The target is the TetR-like C-terminal domain-containing protein from Alicyclobacillus.

Target sequence: MVSDYVPDTGDLRSDVLALLRHVSQRVQAIGMSTLHGLMAEYLDDVPVSAYLYIRQVSMETMMTILKRAAARGEVRVDHITPRMASLLMDLVRHELFFTNLELPEEAIVEIVDDIFLLLVRLRG

Starting minibinder sequence: MSEENERRIRELEEIIRFLDKLIDKVERFIDRLKDDIDDGEMPAEAADELLRILIYLKNFLESLKDEFEEDKEELEEEERRERARR

Predicted complex (target, then binder):
Amino acid sequence: MVSDYVPDTGDLRSDVLALLRHVSQRVQAIGMSTLHGLMAEYLDDVPVSAYLYIRQVSMETMMTILKRAAARGEVRVDHITPRMASLLMDLVRHELFFTNLELPEEAIVEIVDDIFLLLVRLRG
Amino acid sequence: MSEENERRIRELEEIIRFLDKLIDKVERFIDRLKDDIDDGEMPAEAADELLRILIYLKNFLESLKDEFEEDKEELEEEERRERARR
């Protein structure tokens, strides 16, 4: 389940928007200020293994999305590197950290349209 | 045997253990809150609201743990299939 959401809408922009909106919905489930306050002490104890596992799963999800986009001609296959596959979710994780688990729609659109798609798109 | 799958299984085991500990602590807090309600130490409306929130949290954490357990089972089954094919 944690590893199971890989959008396949036929369009790169739609796929990455769907992914980030899914993340936003998941984080809203735990973002209640009351729950966060009750759990704050225990959140410091989250094992590094959780970060490592989620990072790996995120990388694999992005590789799948980008390879499908390359097959459709939306991205050049030689631009698909581990760094580029990590970029989108690295920006999302930074946003979540900075905002204490908030990922508003405005941030999603900005990250996708103004940063990620500019860097990965094929102009062919 | 894939070293990557072994590492992921170990990571999942650590995550599951952490979630088990967290669920246990939430259950203990729920139990203490129920005792406080029975003893008349809290206003009933506020206590009922907090209790509903804590039960929601427990159920969410259990669901999350189940998802990681499914991921782990899938990796373990994949390893068994690959050994059988060799």
């Amino acid at each position: 389940m944690v590893s199971d959401y890989v959008p396949d809408t036929g369009d790169l922009r739609s796929d990455v928007l769907a992914l980030l909106r899914h993340v936003s919905q998941r984080v809203q489930a735990i973002g209640m200020s009351t729950l966060h306050g009750l759990m704050a002490e225990y959140l410091d104890d989250v094992p590094v293994s959780a970060y490592l596992y989620i990072r790996q799963v995120s990388m694999e999800t992005m590789m799948t999305i980008l390879k499908r986009a390359a097959a459709r001609g939306e991205v050049r296959v030689d631009h698909i590197t581990p760094r580029m596959a990590s970029l989108l979710m690295d920006l999302v994780r930074h946003e979540l950290f900075f905002t204490n688990l908030e990922l508003p729609e405005e941030a999603i659109v900005e990250i996708v349209d103004d940063i990620f798609l500019l860097l990965v798109r094929l102009r062919g | 045997m894939s070293e990557e799958n072994e590492r992921r299984i170990r990571e999942l085991e650590e995550i599951i253990r952490f979630l088990d500990k967290l669920i246990d602590k939430v259950e203990r807090f729920i139990d203490r809150l129920k005792d406080d309600i029975d003893d008349g130490e809290m206003p009933a409306e506020a206590a009922d609201e907090l209790l509903r929130i804590l039960i929601y949290l427990k159920n969410f954490l259990e669901s999350l743990k189940d998802e990681f357990e499914e991921d782990k089972e899938e990796l373990e089954e994949e390893e068994r299939r690959e050994r059988a094919r060799r």

All structures and outcomes here come from computation rather than experiment.

## Trial 1

Good or bad for binding: changing the binder's alanine 44 to proline and leucine 57 to isoleucine?

Prediction: Bad. In the parent, the best design so far, Leu57 rests against target Leu35 and Met39, while Ala44 has no lasting contact. The variant cannot be placed reliably, perhaps because proline disturbs the second helix.

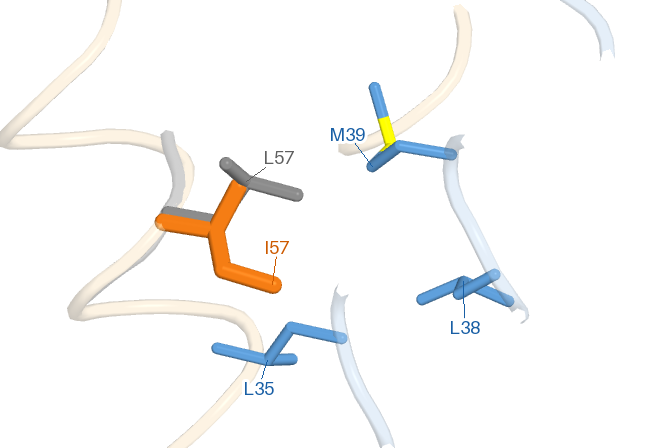
Leucine 57 to isoleucine, old side chain gray and new orange, with target Leu35, Leu38 and Met39 in blue. The close-ups each come from a single predicted structure, whose polar contacts are dashed; a bond that most other predictions lack is treated as absent in the text.

## Trial 2

Does changing the binder's glutamate 4 to arginine, isoleucine 53 to leucine and leucine 54 to asparagine strengthen binding?

Prediction: No, it weakens. The parent's Glu4 hydrogen-bonds to target Gln56, Ile53 meets target Met32 and Leu35, and Leu54 grazes target Leu38. No dependable complex emerges; polar asparagine may suit those oily surroundings poorly.

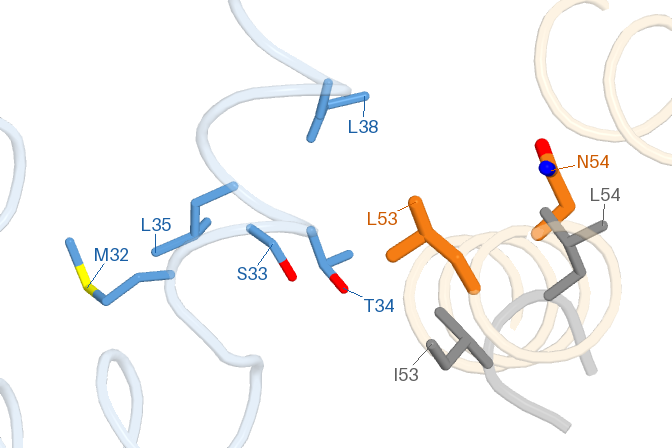
Isoleucine 53 to leucine and leucine 54 to asparagine, near target Met32, Leu35 and Leu38.

## Trial 3

Is binding increased, decreased or unchanged by taking the binder's phenylalanine 29 to methionine and phenylalanine 68 to isoleucine?

Prediction: Greatly decreased. Phe29 has no regular partner, but Phe68 nestles against target Val2, Tyr53 and Ile54. Losing that ring may explain the variant's uncertain placement.

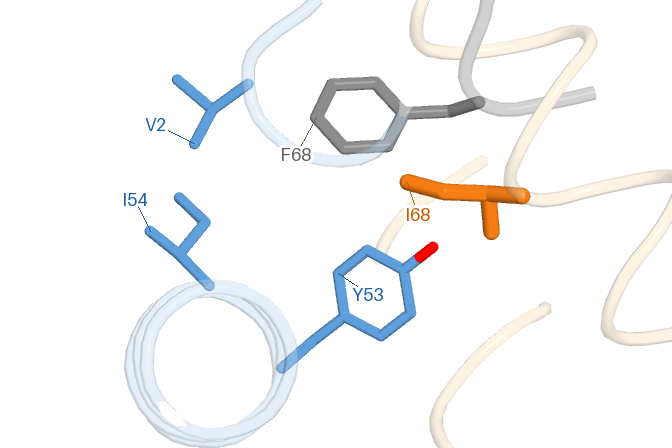
Phenylalanine 68 to isoleucine, beside target Val2, Tyr53 and Ile54.

## Trial 4

True or false: changing glutamate 4 to leucine, phenylalanine 18 to tyrosine and phenylalanine 68 to methionine makes a weaker binder?

Prediction: True, much weaker. The edits remove Glu4's hydrogen-bonding group and alter the ring lying on target Asp45, Val46 and Pro47. No clear binding arrangement results, and losing binder Phe68 is again a suspect.

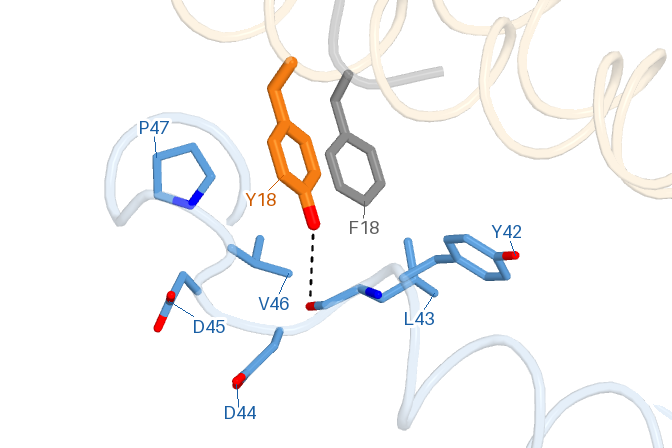
Phenylalanine 18 to tyrosine, by target Asp45, Val46 and Pro47.

## Trial 5

Good or bad for binding: changing the binder's leucine 22 to threonine, phenylalanine 29 to lysine and tyrosine 56 to asparagine?

Prediction: Good. Lys29 forms a salt bridge with target Glu41, and binder Val26 reaches target Tyr42. Such gains may outweigh lost packing: Thr22 keeps target Tyr42 but not Met39, and Asn56 only brushes target Thr34, whereas tyrosine leaned on target Leu35. This design becomes the parent.

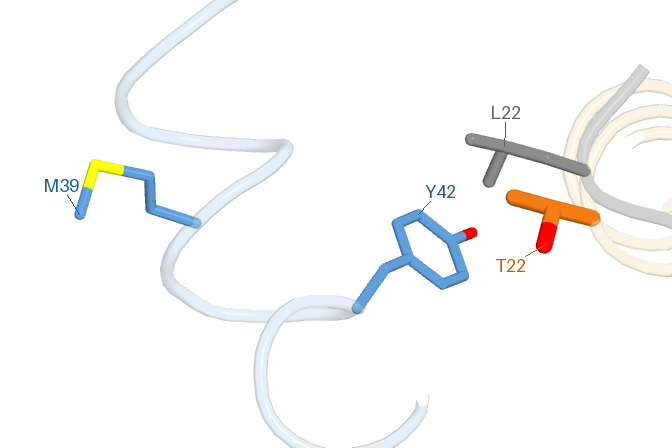
Leucine 22 to threonine, with target Met39 and Tyr42.

## Trial 6

Does changing the binder's glutamate 4 to glutamine, isoleucine 15 to valine and aspartate 71 to phenylalanine strengthen binding?

Prediction: No, it weakens sharply. The parent's Ile15 fits against target Ser49, Ala50 and Tyr53, and its Asp71 hydrogen-bonds to target Tyr53 and the Val2 backbone. Valine is shorter and phenylalanine cannot make those bonds, which may explain why no convincing complex forms.

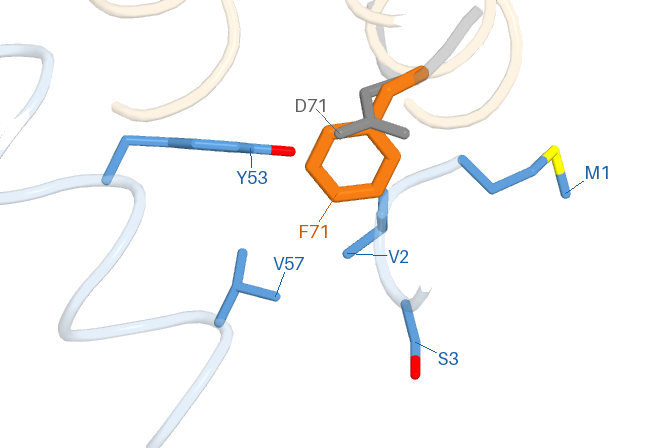
Aspartate 71 to phenylalanine, overlaid on the parent's pose near target Met1, Val2 and Tyr53.

## Trial 7

Is binding increased, decreased or unchanged by taking the binder's aspartate 71 to isoleucine and glutamate 74 to tryptophan?

Prediction: Greatly decreased. The variant's position is unresolved. Glu74 only skims target Met1, so losing Asp71's hydrogen bonds seems the likelier cause, though tryptophan's bulk could contribute.

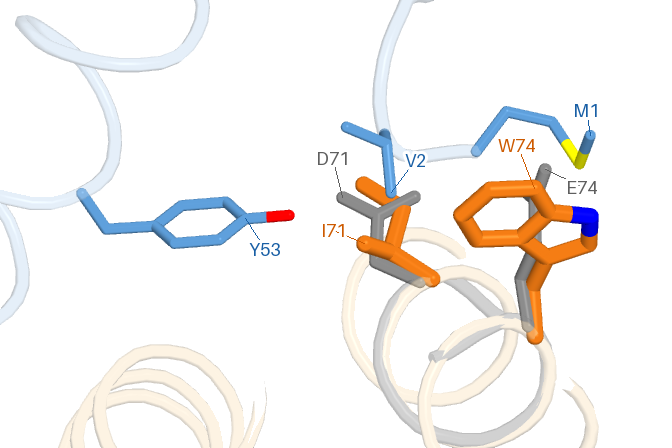
Aspartate 71 to isoleucine and glutamate 74 to tryptophan, overlaid on the parent's pose by target Met1, Val2 and Tyr53.

## Trial 8

True or false: changing glutamate 11 to tyrosine, leucine 57 to tyrosine and aspartate 71 to serine makes a weaker binder?

Prediction: True, far weaker. In the parent, Glu11 touches target Ser49 and Leu57 sits among target Thr34, Leu38 and Tyr42. The variant finds no trustworthy fit; the rings may crowd these sites, and serine may fall short of aspartate's partners.

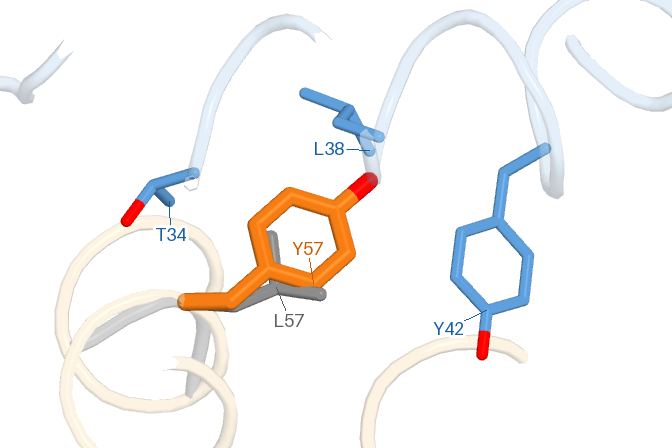
Leucine 57 to tyrosine, overlaid on the parent's pose among target Thr34, Leu38 and Tyr42.

## Trial 9

Good or bad for binding: changing the binder's arginine 8 to isoleucine and valine 26 to leucine?

Prediction: Very bad. Isoleucine cannot replace Arg8's salt bridge to target Glu60, and leucine adds bulk where Val26 meets target Tyr42. Either could account for the lack of a reliable complex.

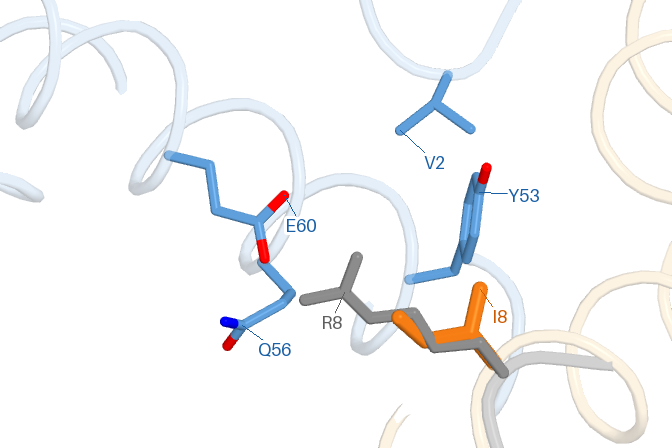
Arginine 8 to isoleucine, overlaid on the parent's pose near target Tyr53, Gln56 and Glu60.

## Trial 10

Does changing the binder's arginine 8 to glutamine and aspartate 71 to methionine strengthen binding?

Prediction: No, it gets much weaker. Glutamine lacks the charge to pair with target Glu60, and methionine is a poor hydrogen-bond partner for target Tyr53. The placement becomes doubtful, plausibly because two polar anchors go at once.

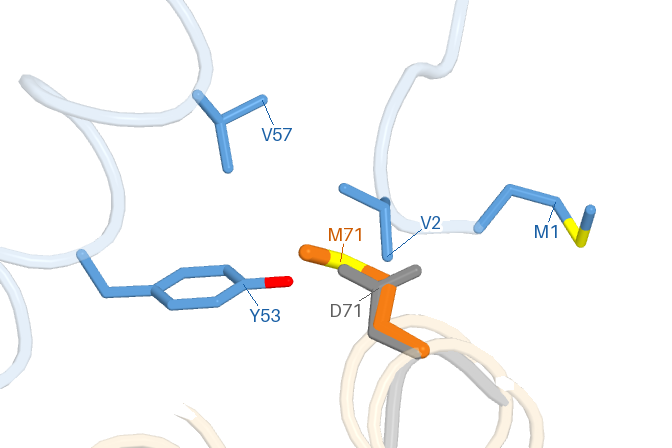
Aspartate 71 to methionine, overlaid on the parent's pose beside target Met1, Val2 and Tyr53.

## Trial 11

Is binding increased, decreased or unchanged by taking the binder's glutamate 14 to proline and isoleucine 53 to tyrosine?

Prediction: Greatly decreased. The parent's Glu14 hydrogen-bonds to target Ser49, and its Ile53 touches target Ser33. No settled arrangement appears: proline probably distorts the first helix, and tyrosine may be too large.

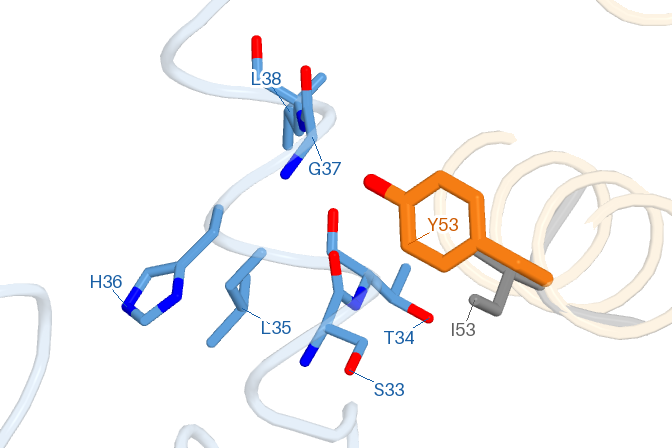
Isoleucine 53 to tyrosine, overlaid on the parent's pose along target Ser33 through Leu38.

## Trial 12

True or false: changing phenylalanine 18 to tryptophan and isoleucine 53 to leucine makes a weaker binder?

Prediction: False, it becomes stronger. Trp18 retains the target loop's Asp45, Val46 and Pro47, adds Leu43, and hydrogen-bonds to Asp45's side chain and backbone. A broader ring carrying an NH seems to suit this loop, though Leu53 also shifts from target Ser33 to Thr34. Binder Lys29 loses its salt bridge. Both edits carry forward.

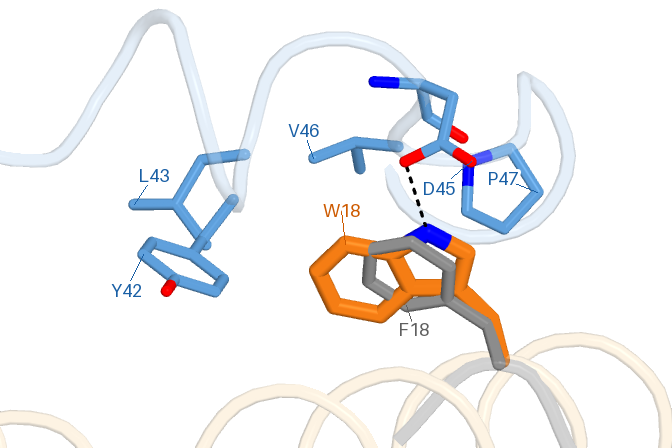
Phenylalanine 18 to tryptophan, against target Leu43, Asp45, Val46 and Pro47.

## Trial 13

Good or bad for binding: changing the binder's arginine 10 to glycine and isoleucine 16 to leucine?

Prediction: Neither. These first-helix positions make no consistent target contact before or after, which probably explains the tolerance. The parent stays.

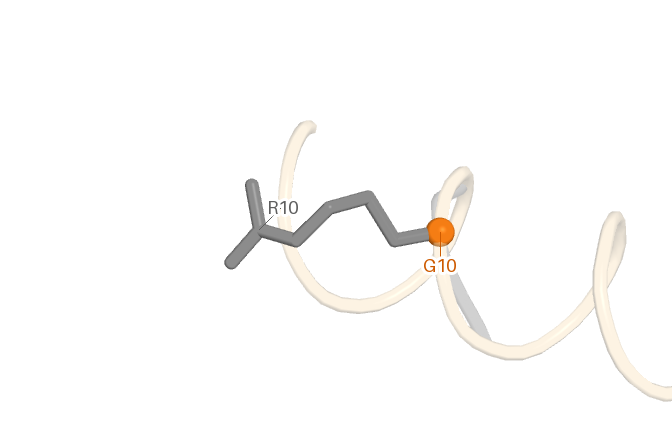
Arginine 10 to glycine, with no target residue near enough to draw.

## Trial 14

Does changing the binder's leucine 12 to glutamate and asparagine 56 to glutamine strengthen binding?

Prediction: No, it weakens greatly. Leu12 lies against target Tyr53, while Asn56 only grazes target Ile30 and Thr34. The variant cannot be positioned with confidence, possibly because burying a charge against that ring is costly.

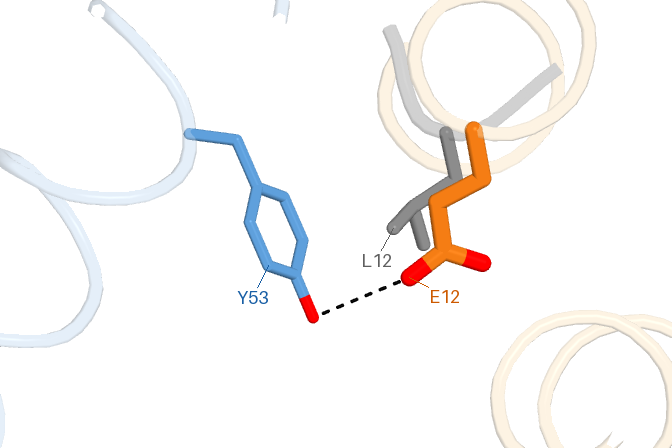
Leucine 12 to glutamate, next to target Tyr53.

## Trial 15

Is binding increased, decreased or unchanged by taking the binder's glutamate 14 to tyrosine and asparagine 56 to isoleucine?

Prediction: Decreased. Tyr14 reaches target Pro47 and Ile56 reaches target Leu35, but target Ser49 loses its hydrogen bond with binder Glu14 and its contact with binder Glu11. The new nonpolar packing apparently fails to compensate.

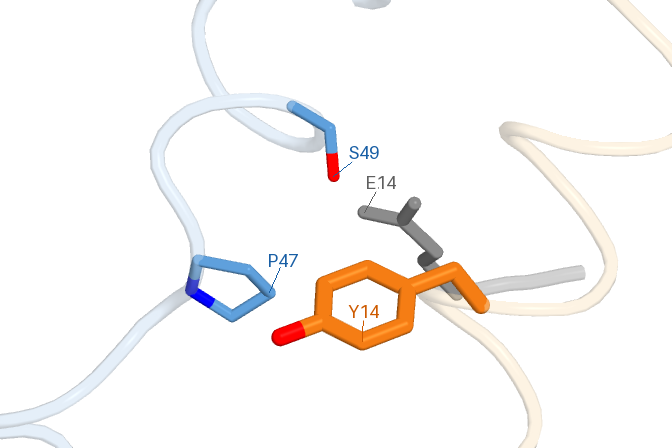
Glutamate 14 to tyrosine, with target Pro47 and Ser49.

## Trial 16

True or false: changing leucine 54 to valine and leucine 57 to isoleucine makes a weaker binder?

Prediction: False, it becomes stronger. Val54 withdraws from target Leu38 and Tyr42, while Ile57 keeps both and adds target Thr34 and Gly37. Binder Lys25 gains a salt bridge to target Asp45. Isoleucine's branching may fit this helix better; its poorer showing in trial 1 came with a proline and a different parent. Both edits are kept.

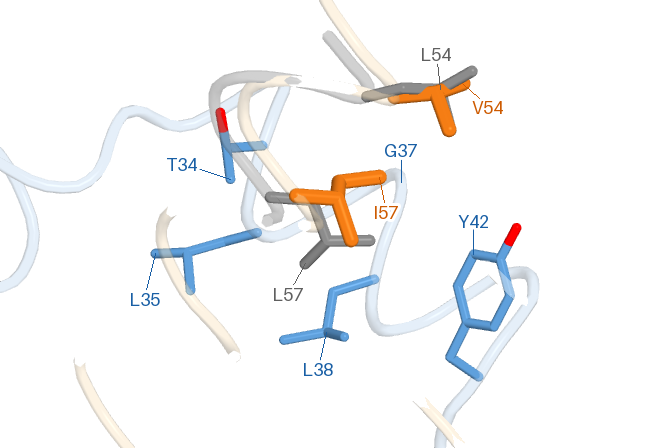
Leucine 57 to isoleucine and leucine 54 to valine, near target Thr34, Gly37, Leu38 and Tyr42.

## Trial 17

Good or bad for binding: changing the binder's glutamate 11 to leucine and glutamate 67 to tyrosine?

Prediction: Bad. Leu11 adds target Leu52 and Tyr53 to the Ser49 contact, but Tyr67 gives up target Met1 and the salt bridge to target Arg26. That loss probably outweighs the gain.

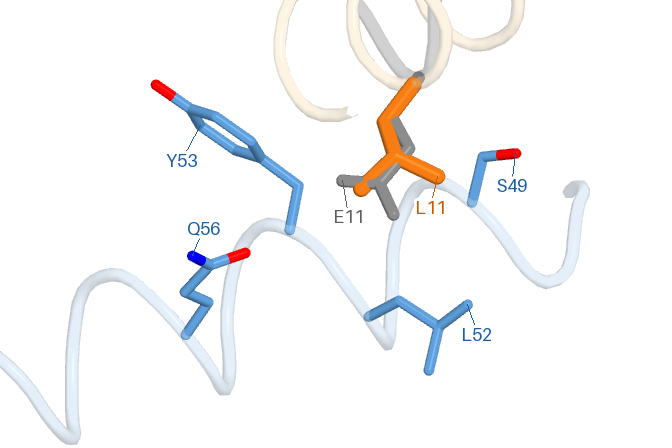
Glutamate 11 to leucine, beside target Ser49, Leu52 and Tyr53.

## Trial 18

Does changing the binder's glutamate 11 to tyrosine, glutamate 14 to serine and aspartate 71 to isoleucine strengthen binding?

Prediction: No, it gets far weaker. Both parent glutamates contact target Ser49, and Asp71 hydrogen-bonds to target Tyr53. Disturbing both sites may be why no credible complex emerges.

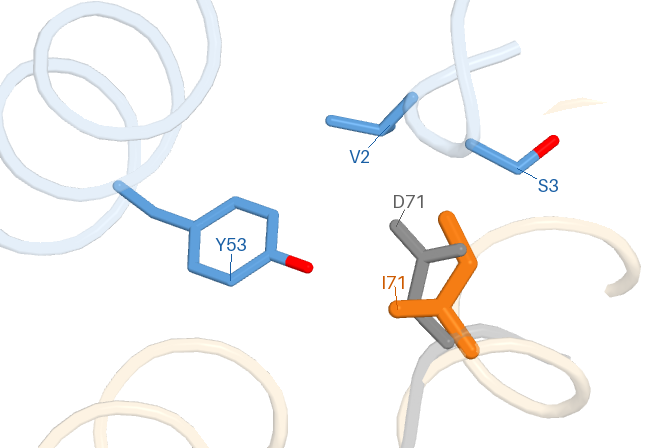
Aspartate 71 to isoleucine, overlaid on the parent's pose by target Val2, Ser3 and Tyr53.

## What does this target want from a binder?

The best design comes from trial 16, includes the edits of trials 5 and 12, and is predicted to bind far better than the start.

Final sequence: MSEENERRIRELEEIIRWLDKTIDKVERKIDRLKDDIDDGEMPAEAADELLRLVINIKNFLESLKDEFEEDKEELEEEERRERARR

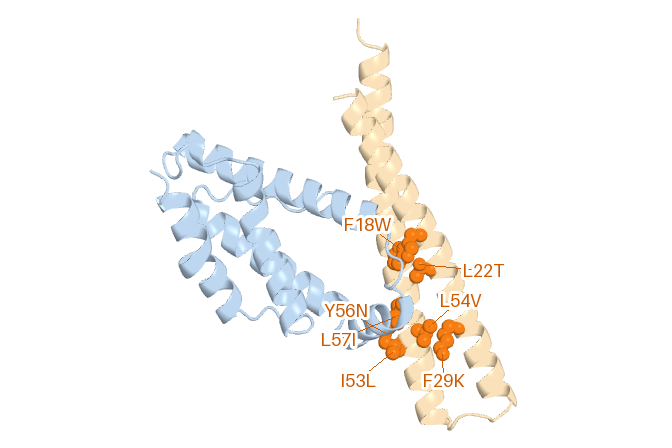
The final complex, target pale blue and binder pale orange, with side chains that differ from the start as orange spheres.

The predictions favor nonpolar packing in three places. Binder Leu12, Ile15 and Phe68 gather around target Tyr53. Tryptophan at binder position 18 covers the target loop from Leu43 to Pro47 and hydrogen-bonds to it. Isoleucine at 57, accompanied by valine at 54, fits the target helix bearing Leu38 and Tyr42, with binder Thr22 and Val26 also meeting that tyrosine.

They also favor matched polar partners: binder Arg8, Lys25 and Glu67 opposite target Glu60, Asp45 and Arg26, and binder Glu14 and Asp71 hydrogen-bonding to target Ser49 and Tyr53, respectively.

In the binder, they argue against replacing Asp71, Arg8 or Phe68, putting a charge at 12, placing tyrosine at 53 or 57, and introducing proline into the helices. Because every trial combines edits, each single-position preference remains an inference.